Interviewer: The target is the phosphocarrier protein HPr from Lachnospiraceae: MVSKKIVINNDLGIHLRPAGKLADAGMHYSCSIYLARNGKRVNGKSLLSILSLGIKKGYEVEIQCDGKDEQEALDAFVKILEDNG

The starting nanobody, numbered sequentially along its chain, is: QVQLQESGGGLVQAGGSLRLSCAASGQTSSIKAMGWFRQAPGKEREFVALIIIREGLTYYADSVQGRFTISRDNAETTVYLQMNSLKPEDTAVYYCAASLSLAALYPEDYDYWGQGTQVTVSS

The predicted pose of the binder on its target:
């Protein structure tokens, strides 16, 4: 398992567009992918689950990936969250 | 490929209602989101509403929230925009669009576009 904490800089947080990019990207990986904050942990491949976290600008979120392609999945999720909103 | 055909535009009095339809044909199983955009003369094309096909999740621009409703038929090949409490500011050409991606908010996120249908709201 690999993980990384990232602070969300997008003014709208993890809204529909970045959440959609994450769900789309996650479908390309066989590992389990989770987003976690404040003890709540959701499936990172599920659009509705990602949105349910209600992540806003300035929040710290943890990305957790566990499986064969875990590092590639982590890198992809980090890039999506750092690039745009 | 995907073809989109809008219908239902026209002239309506302020406070009135219209229902727009967008029929999708072709390789529609690949569509993940459908949305409505509008463009008034001299303005940029702006987001109005979208629906994520699989989840049925809907999003609206602030300017239409509570007045407009996006929905789809049971076959998921036609989406509708019910427009209530129309205002002169809603006057625009309305475009249907379809996206192969769940990241479907801005015009550049959409892969297929209809030709547009005119909506004119008179006071």
């Amino acid at each position: 398992m690999v993980s990384k904490k990232i602070v969300i800089n997008n003014d709208l947080g993890i809204h529909l567009r970045p959440a959609g990019k994450l769900a789309d990207a996650g479908m390309h990986y066989s590992c389990s992918i989770y987003l976690a904050r404040n003890g709540k942990r959701v499936n990172g491949k599920s659009l509705l689950s990602i949105l349910s976290l209600g992540i806003k600008k300035g929040y710290e979120v943890e990305i957790q990936c566990d499986g064969k392609d875990e590092q590639e999945a982590l890198d992809a999720f980090v890039k999506i969250l750092e690039d745009n909103g | 490929q995907v073809q989109l055909q809008e219908s239902g535009g026209g002239l309506v009095q302020a406070g009135g209602s219209l229902r727009l339809s967008c029929a999708a044909s072709g390789q529609t199983s690949s569509i993940k989101a459908m949305g409505w955009f509008r463009q008034a003369p001299g303005k940029e094309r702006e987001f109005v509403a979208l629906i994520i096909i699989r989840e049925g999740l809907t999003y609206y621009a602030d300017s239409v929230q509570g007045r407009f409703t996006i929905s789809r038929d049971n076959a998921e090949t036609t989406v509708y925009l019910q427009m209530n409490s129309l205002k002169p500011e809603d006057t625009a050409v309305y475009y249907c669009a379809a996206s192969l991606s769940l990241a479907a908010l801005y015009p550049e996120d959409y892969d297929y576009w209809g030709q547009g249908t005119q909506v004119t709201v008179s006071s």

Designer: Every structure and binding verdict here is computed rather than measured.

Interviewer: Would Gly56 to Ala, in the binder's CDR2, strengthen its grip on the target?

Designer: Yes, it is predicted to strengthen binding, and this variant becomes the template, the design that further mutations build on. Neither residue makes steady contact with the target, so the contacts don't explain the gain. Alanine allows fewer backbone shapes than glycine and may steady the loop.

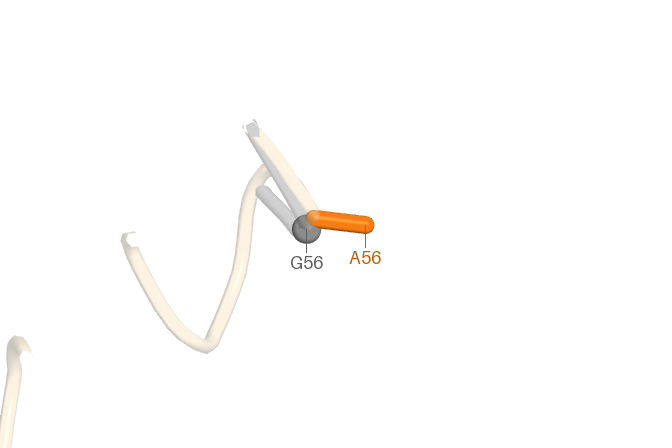
Gly56 to Ala, with no target residue near enough to draw; close-ups show the old side chain in gray, the new in orange and any target residues in blue. These views use one predicted model apiece and draw its polar contacts as dashes; the discussion ignores those that don't recur across predictions.

Interviewer: Briefly, what does Leu105 to Glu in CDR3 do to binding?

Designer: It impairs predicted binding, so the template stays. Leucine only grazes the target's His15 and Arg17. Glutamate rests against Arg17 without forming a salt bridge, while the binder's Ala103 loses contact with target Gly20. That loss may outweigh the closer approach to the arginine.

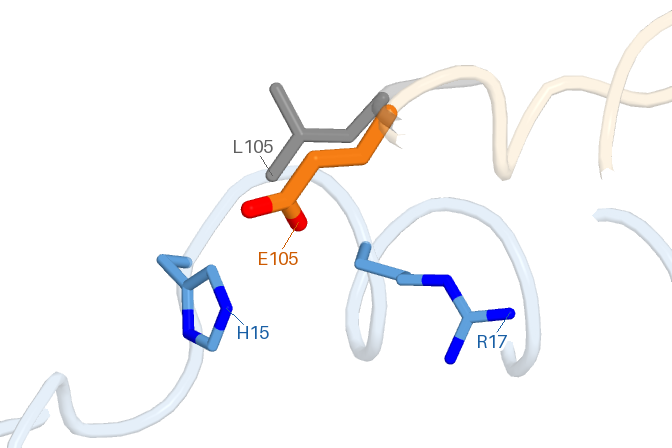
Leu105 to Glu, beside target His15 and Arg17.

Interviewer: Relative to the template, is a variant with Pro107 to Leu and Asp111 to Asn a tighter or a looser binder?

Designer: Tighter, by prediction, and both mutations join the template. Neither CDR3 position touches the target consistently, before or after. Removing proline's backbone constraint or aspartate's charge could change how the loop settles, but the two come together, so neither can take the credit.

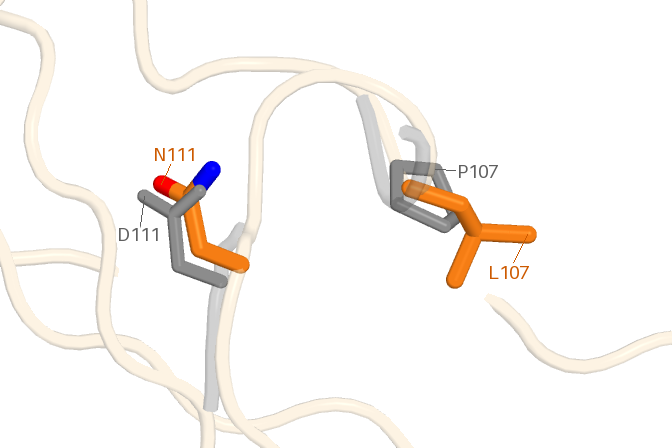
Pro107 to Leu and Asp111 to Asn, with no target residue close enough to show.

Interviewer: On this new template, would Leu105 to Glu make a stronger or a weaker candidate?

Designer: Neither; predicted binding is about equivalent, and leucine stays. Here Leu105 already lies against target Arg17. Glutamate touches the target's Leu16 and Arg17, and hydrogen bonds to His15 and the Arg17 backbone. Those bonds may only repay the cost of drawing a charged group out of water. The same mutation fares worse on the earlier template, so its effect seems to depend on the surrounding loop.

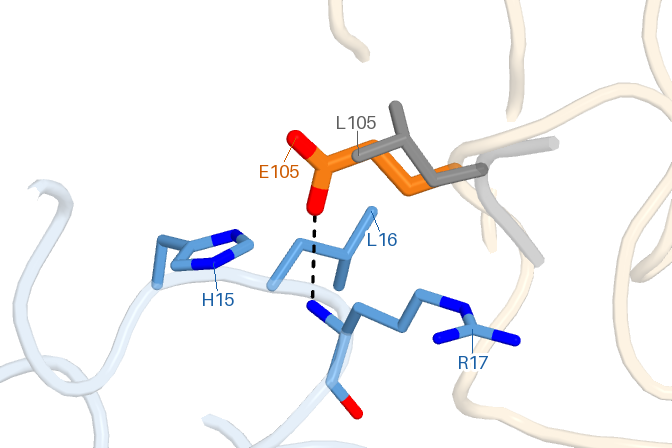
Leu105 to Glu, with target His15, Leu16 and Arg17.

Interviewer: What's the verdict on Leu50 to Phe in CDR2?

Designer: Very unfavorable, with much weaker predicted binding. Leu50 makes a hydrophobic contact with target Leu16, and with phenylalanine the binder has no reliable placement on the target. The rigid ring may be too large for this spot, although no specific clash can be identified.

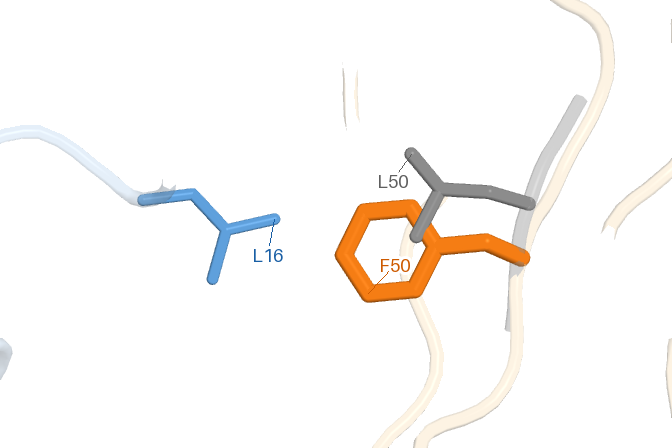
Leu50 to Phe, near target Leu16.

Interviewer: Would Ser101 to Asp in CDR3 strengthen the grip?

Designer: No, it greatly weakens the modelled grip. Serine hydrogen bonds to target Asp24, whereas aspartate puts a second negative charge beside it, making repulsion a likely cause. CDR2 also loses contacts, between binder Ile52 and target Leu16 and between binder Glu55 and target Leu47.

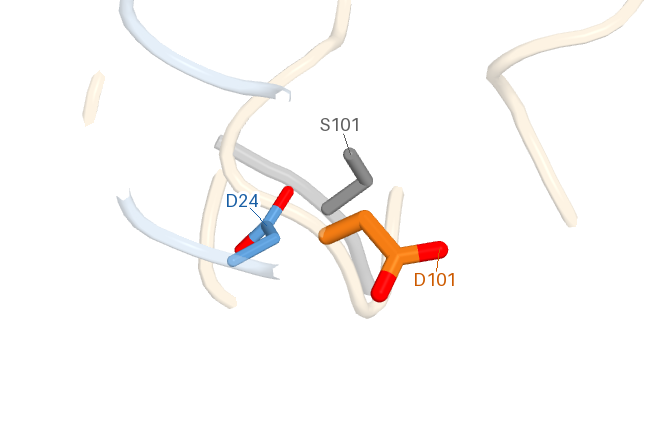
Ser101 to Asp, next to target Asp24.

Interviewer: In brief, how does Leu102 to Tyr affect binding?

Designer: It has essentially no predicted effect, so leucine stays. This CDR3 residue sits against the target's Gly20, Asp24 and Leu47, and its backbone hydrogen bonds to Asp24. Tyrosine keeps all of that and reaches target Ala23, while binder Asp109 loses its close packing with target Arg17. There seems to be room for a ring, with no net benefit.

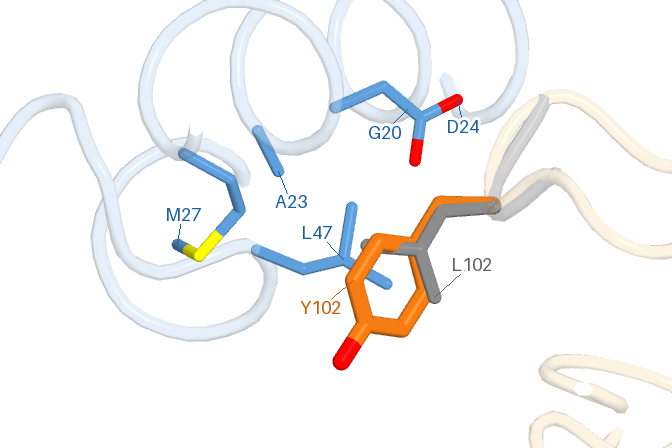
Leu102 to Tyr, among target Gly20, Ala23, Asp24, Met27 and Leu47.

Interviewer: Compared with the template, is the Leu102 to Ile variant tighter or looser?

Designer: Far looser, as predicted. Leucine's contacts with target Gly20, Asp24 and Leu47 give way to a complex with no dependable arrangement. Since tyrosine is tolerated, size is an unlikely cause. Isoleucine branches right beside the backbone, which may crowd the target helix or disturb the backbone hydrogen bond.

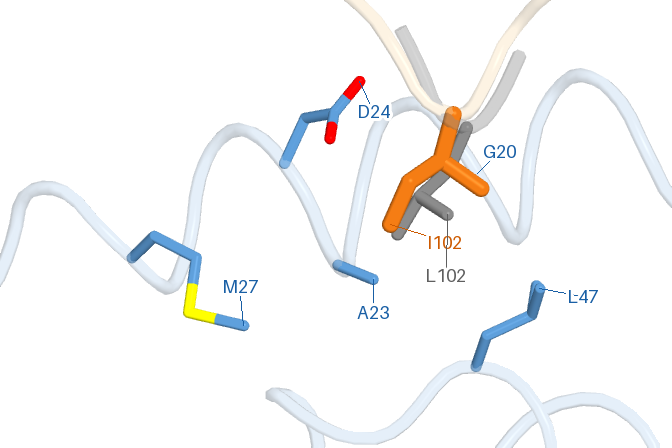
Leu102 to Ile, with target Gly20, Ala23, Asp24, Met27 and Leu47.

Interviewer: Would Leu102 to Met give a stronger or a weaker candidate?

Designer: Weaker, the prediction suggests. Methionine keeps leucine's contacts and adds target Ala23. The binder's Glu55 gains a hydrogen bond to the backbone of target Leu47, and its Leu57 also reaches that residue, but its Ile52 leaves target Leu16. That loss, or the cost of ordering a flexible methionine, may outweigh the additions.

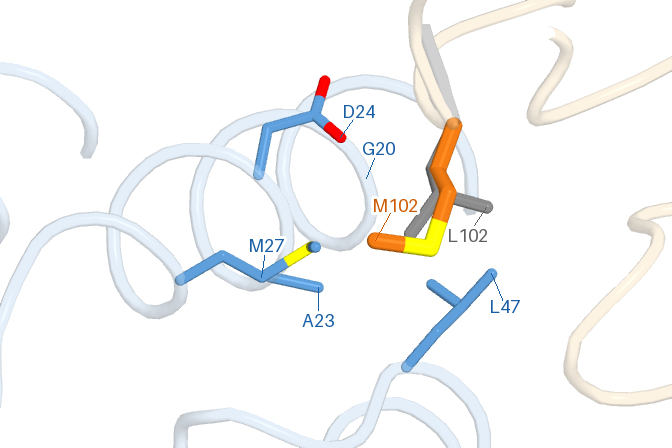
Leu102 to Met, alongside target Gly20, Ala23, Asp24, Met27 and Leu47.

Interviewer: What's the verdict on Ile52 to Asn in CDR2?

Designer: Strongly unfavorable, with binding expected to be far weaker. Isoleucine touches both Leu16 and Leu47 of the target, and the asparagine variant finds no convincing docked position. A polar amide is probably a poor partner for those two hydrophobic side chains.

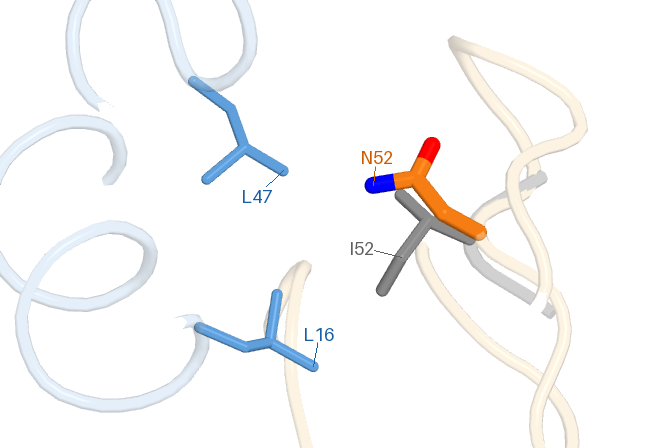
Ile52 to Asn, with the variant overlaid on the template's pose near target Leu16 and Leu47.

Interviewer: Would Leu102 to Ser strengthen the binder's hold?

Designer: No, it weakens the predicted hold. Serine keeps the contact with target Gly20 and the backbone bond to Asp24, and adds another hydrogen bond to that aspartate. But it gives up leucine's packing against the target's Asp24 and Leu47, and the extra bond apparently cannot replace that buried surface.

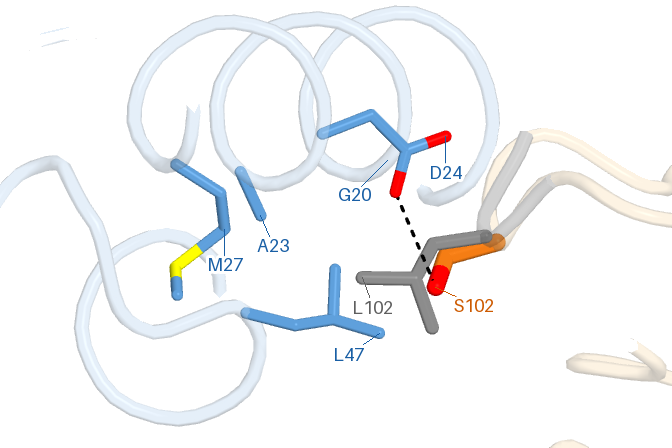
Leu102 to Ser, shown with target Gly20, Ala23, Asp24, Met27 and Leu47.

Interviewer: Briefly, Glu55 to Asp and binding?

Designer: The prediction is that it impairs binding. This CDR2 glutamate lies along the target's Leu47 and Leu48, while aspartate, one carbon shorter, reaches only Leu48. The charge is the same, so reach seems to be what matters here.

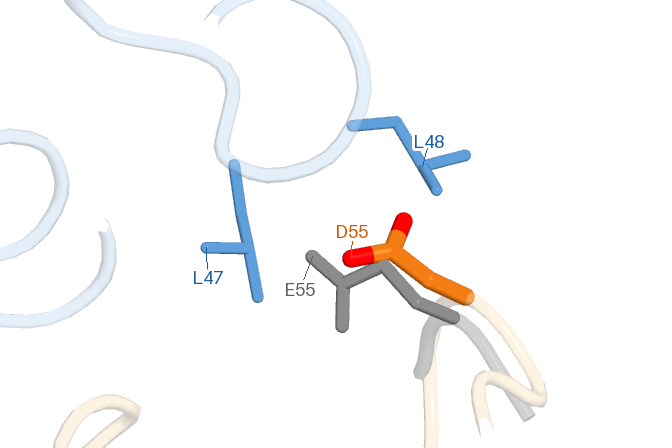
Glu55 to Asp, beside target Leu47 and Leu48.

Interviewer: Against the template, is Ala103 to Leu plus Tyr106 to Lys tighter or looser?

Designer: Much looser in the prediction, and the binder docks differently. In the template's CDR3, Ala103 nestles against target Arg17, Gly20 and Lys21, and Tyr106 leans on Arg17. Afterwards, Leu103 makes a backbone hydrogen bond to target Ser46, and Lys106 has no lasting contact. Leucine may overfill a tight space, or lysine may repel the arginine; this variant cannot separate the two.

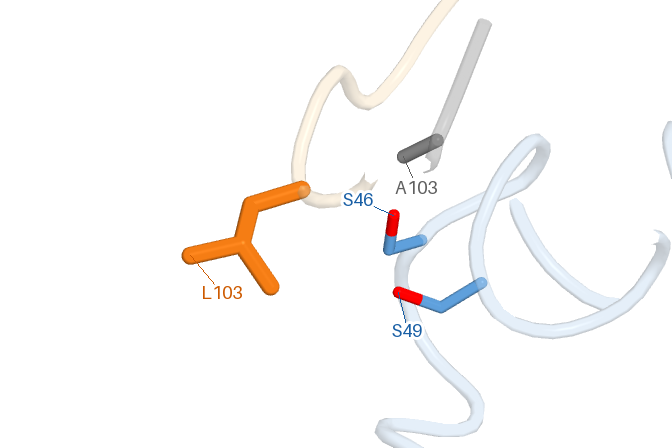
Ala103 to Leu, with the old binder overlaid on the new pose near target Ser46 and Ser49.

Interviewer: Would Leu50 to Asp with Leu57 to Trp be a stronger or a weaker candidate?

Designer: Far weaker, according to the prediction. These CDR2 leucines meet target Leu16 and Leu48 respectively, and the variant yields no trustworthy complex. A charge against a hydrophobic surface and a bulky tryptophan are both plausible problems, but neither mutation is tried alone.

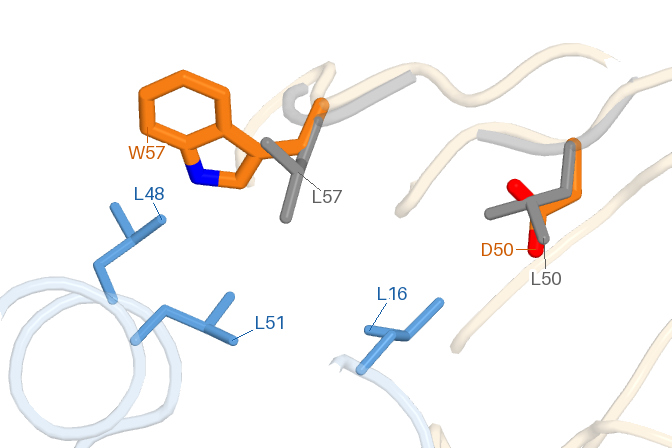
Leu50 to Asp and Leu57 to Trp, overlaid on the template's pose with target Leu16, Leu48 and Leu51.

Interviewer: And the verdict on Tyr59 to Arg in CDR2?

Designer: Favorable: predicted binding improves, and Arg59 enters the template. Tyrosine rests on target Leu16, whereas arginine only brushes the target's Leu16 and Leu51. No salt bridge appears, and the contacts don't account for the improvement.

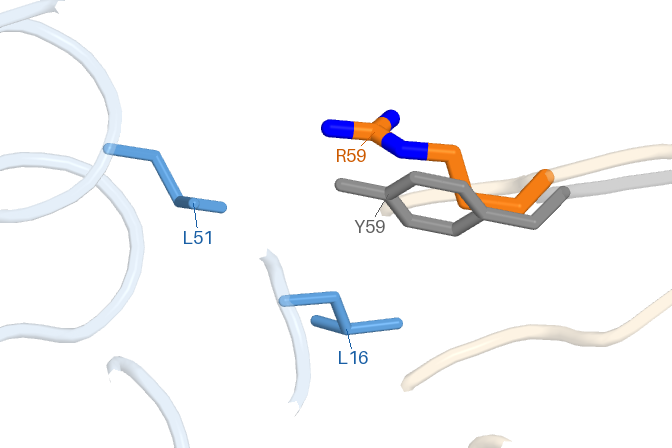
Tyr59 to Arg, near target Leu16 and Leu51.

Interviewer: Would Ile53 to Leu strengthen the grip?

Designer: No, modelled binding stays roughly where it is, and the template keeps isoleucine. Neither side chain at this CDR2 position engages the target steadily, which fits a swap between similar residues making little difference.

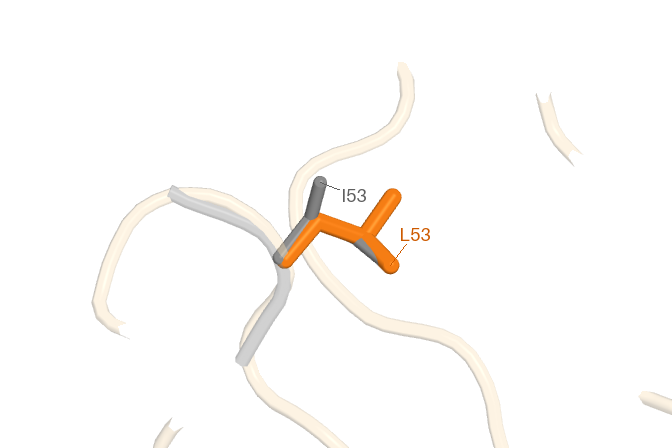
Ile53 to Leu, with no target residue within drawing range.

Interviewer: In short, what does Leu57 to Tyr do to binding?

Designer: It impairs computed binding. Leucine contacts target Leu48, and tyrosine spreads across the target's Leu16, Leu48 and Leu51. The wider contact doesn't explain the decline, though the ring or its polar hydroxyl may sit awkwardly among those leucines.

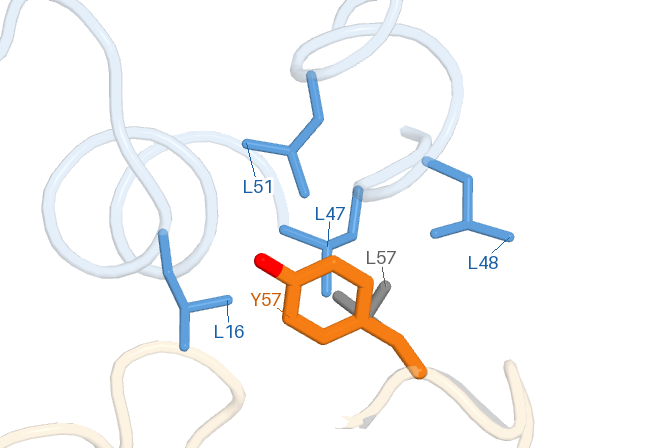
Leu57 to Tyr, among target Leu16, Leu47, Leu48 and Leu51.

Interviewer: Is a variant with Leu57 to Ile and Ser101 to Asn tighter or looser than the template?

Designer: It is predicted to be far looser. Ile57 keeps the contact with target Leu48 and adds Leu47. Asn101 hardly reaches target Asp24, losing serine's hydrogen bond, and binder Leu105 comes away from target Arg17. The lost bond is a reasonable suspect, given how Ser101 to Asp fares, but either mutation could contribute.

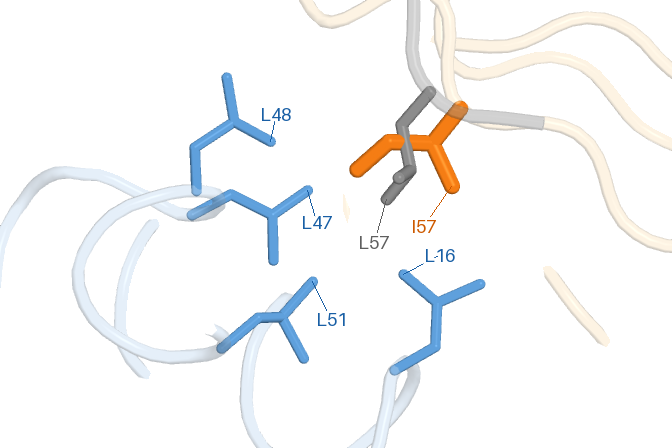
Leu57 to Ile, with target Leu16, Leu47, Leu48 and Leu51.

Interviewer: Which design comes out best overall?

Designer: The one carrying Gly56 to Ala, Tyr59 to Arg, Pro107 to Leu and Asp111 to Asn. It is predicted to bind far better than the starting nanobody, with a confidently modelled interface. Its sequence is: QVQLQESGGGLVQAGGSLRLSCAASGQTSSIKAMGWFRQAPGKEREFVALIIIREALTRYADSVQGRFTISRDNAETTVYLQMNSLKPEDTAVYYCAASLSLAALYLEDYNYWGQGTQVTVSS

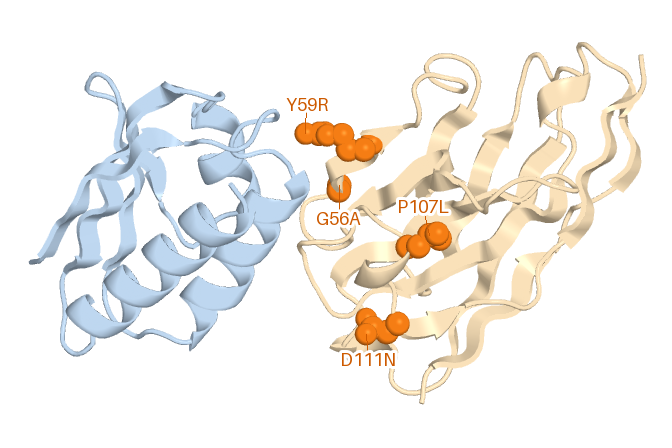
The final complex, with the target in pale blue, the binder in pale orange and the side chains that differ from the start as orange spheres.

Interviewer: What does this target want from a binder?

Designer: The predictions favor medium-sized aliphatic side chains in CDR2 against the target's leucines: binder Leu50 on Leu16, Ile52 across Leu16 and Leu47, and Leu57 on Leu48. Binder Glu55 supplies the length to reach both Leu47 and Leu48.

Around target Asp24, they favor a salt bridge from Lys32 in the binder's CDR1, a hydrogen bond from the small, neutral Ser101, and a backbone bond from position 102, where leucine or tyrosine fits. The binder's small Ala103 lies close against the target helix, while its Leu105, Tyr106 and Asp109 surround target Arg17, with Asp109 forming a salt bridge. Lys32 and Asp109 are never varied, so their roles rest on the structures alone.

The predictions disfavor phenylalanine at binder position 50, asparagine at 52, aspartate at 55 or 101, tyrosine at 57, and isoleucine, methionine or serine at 102. Enlarging Ala103 while putting lysine at 106 also fares badly. Extra contacts alone are a poor guide, since all the retained mutations sit at positions with little or no target contact in the final design. The predictions favor preserving the central contacts and varying the loop positions around them.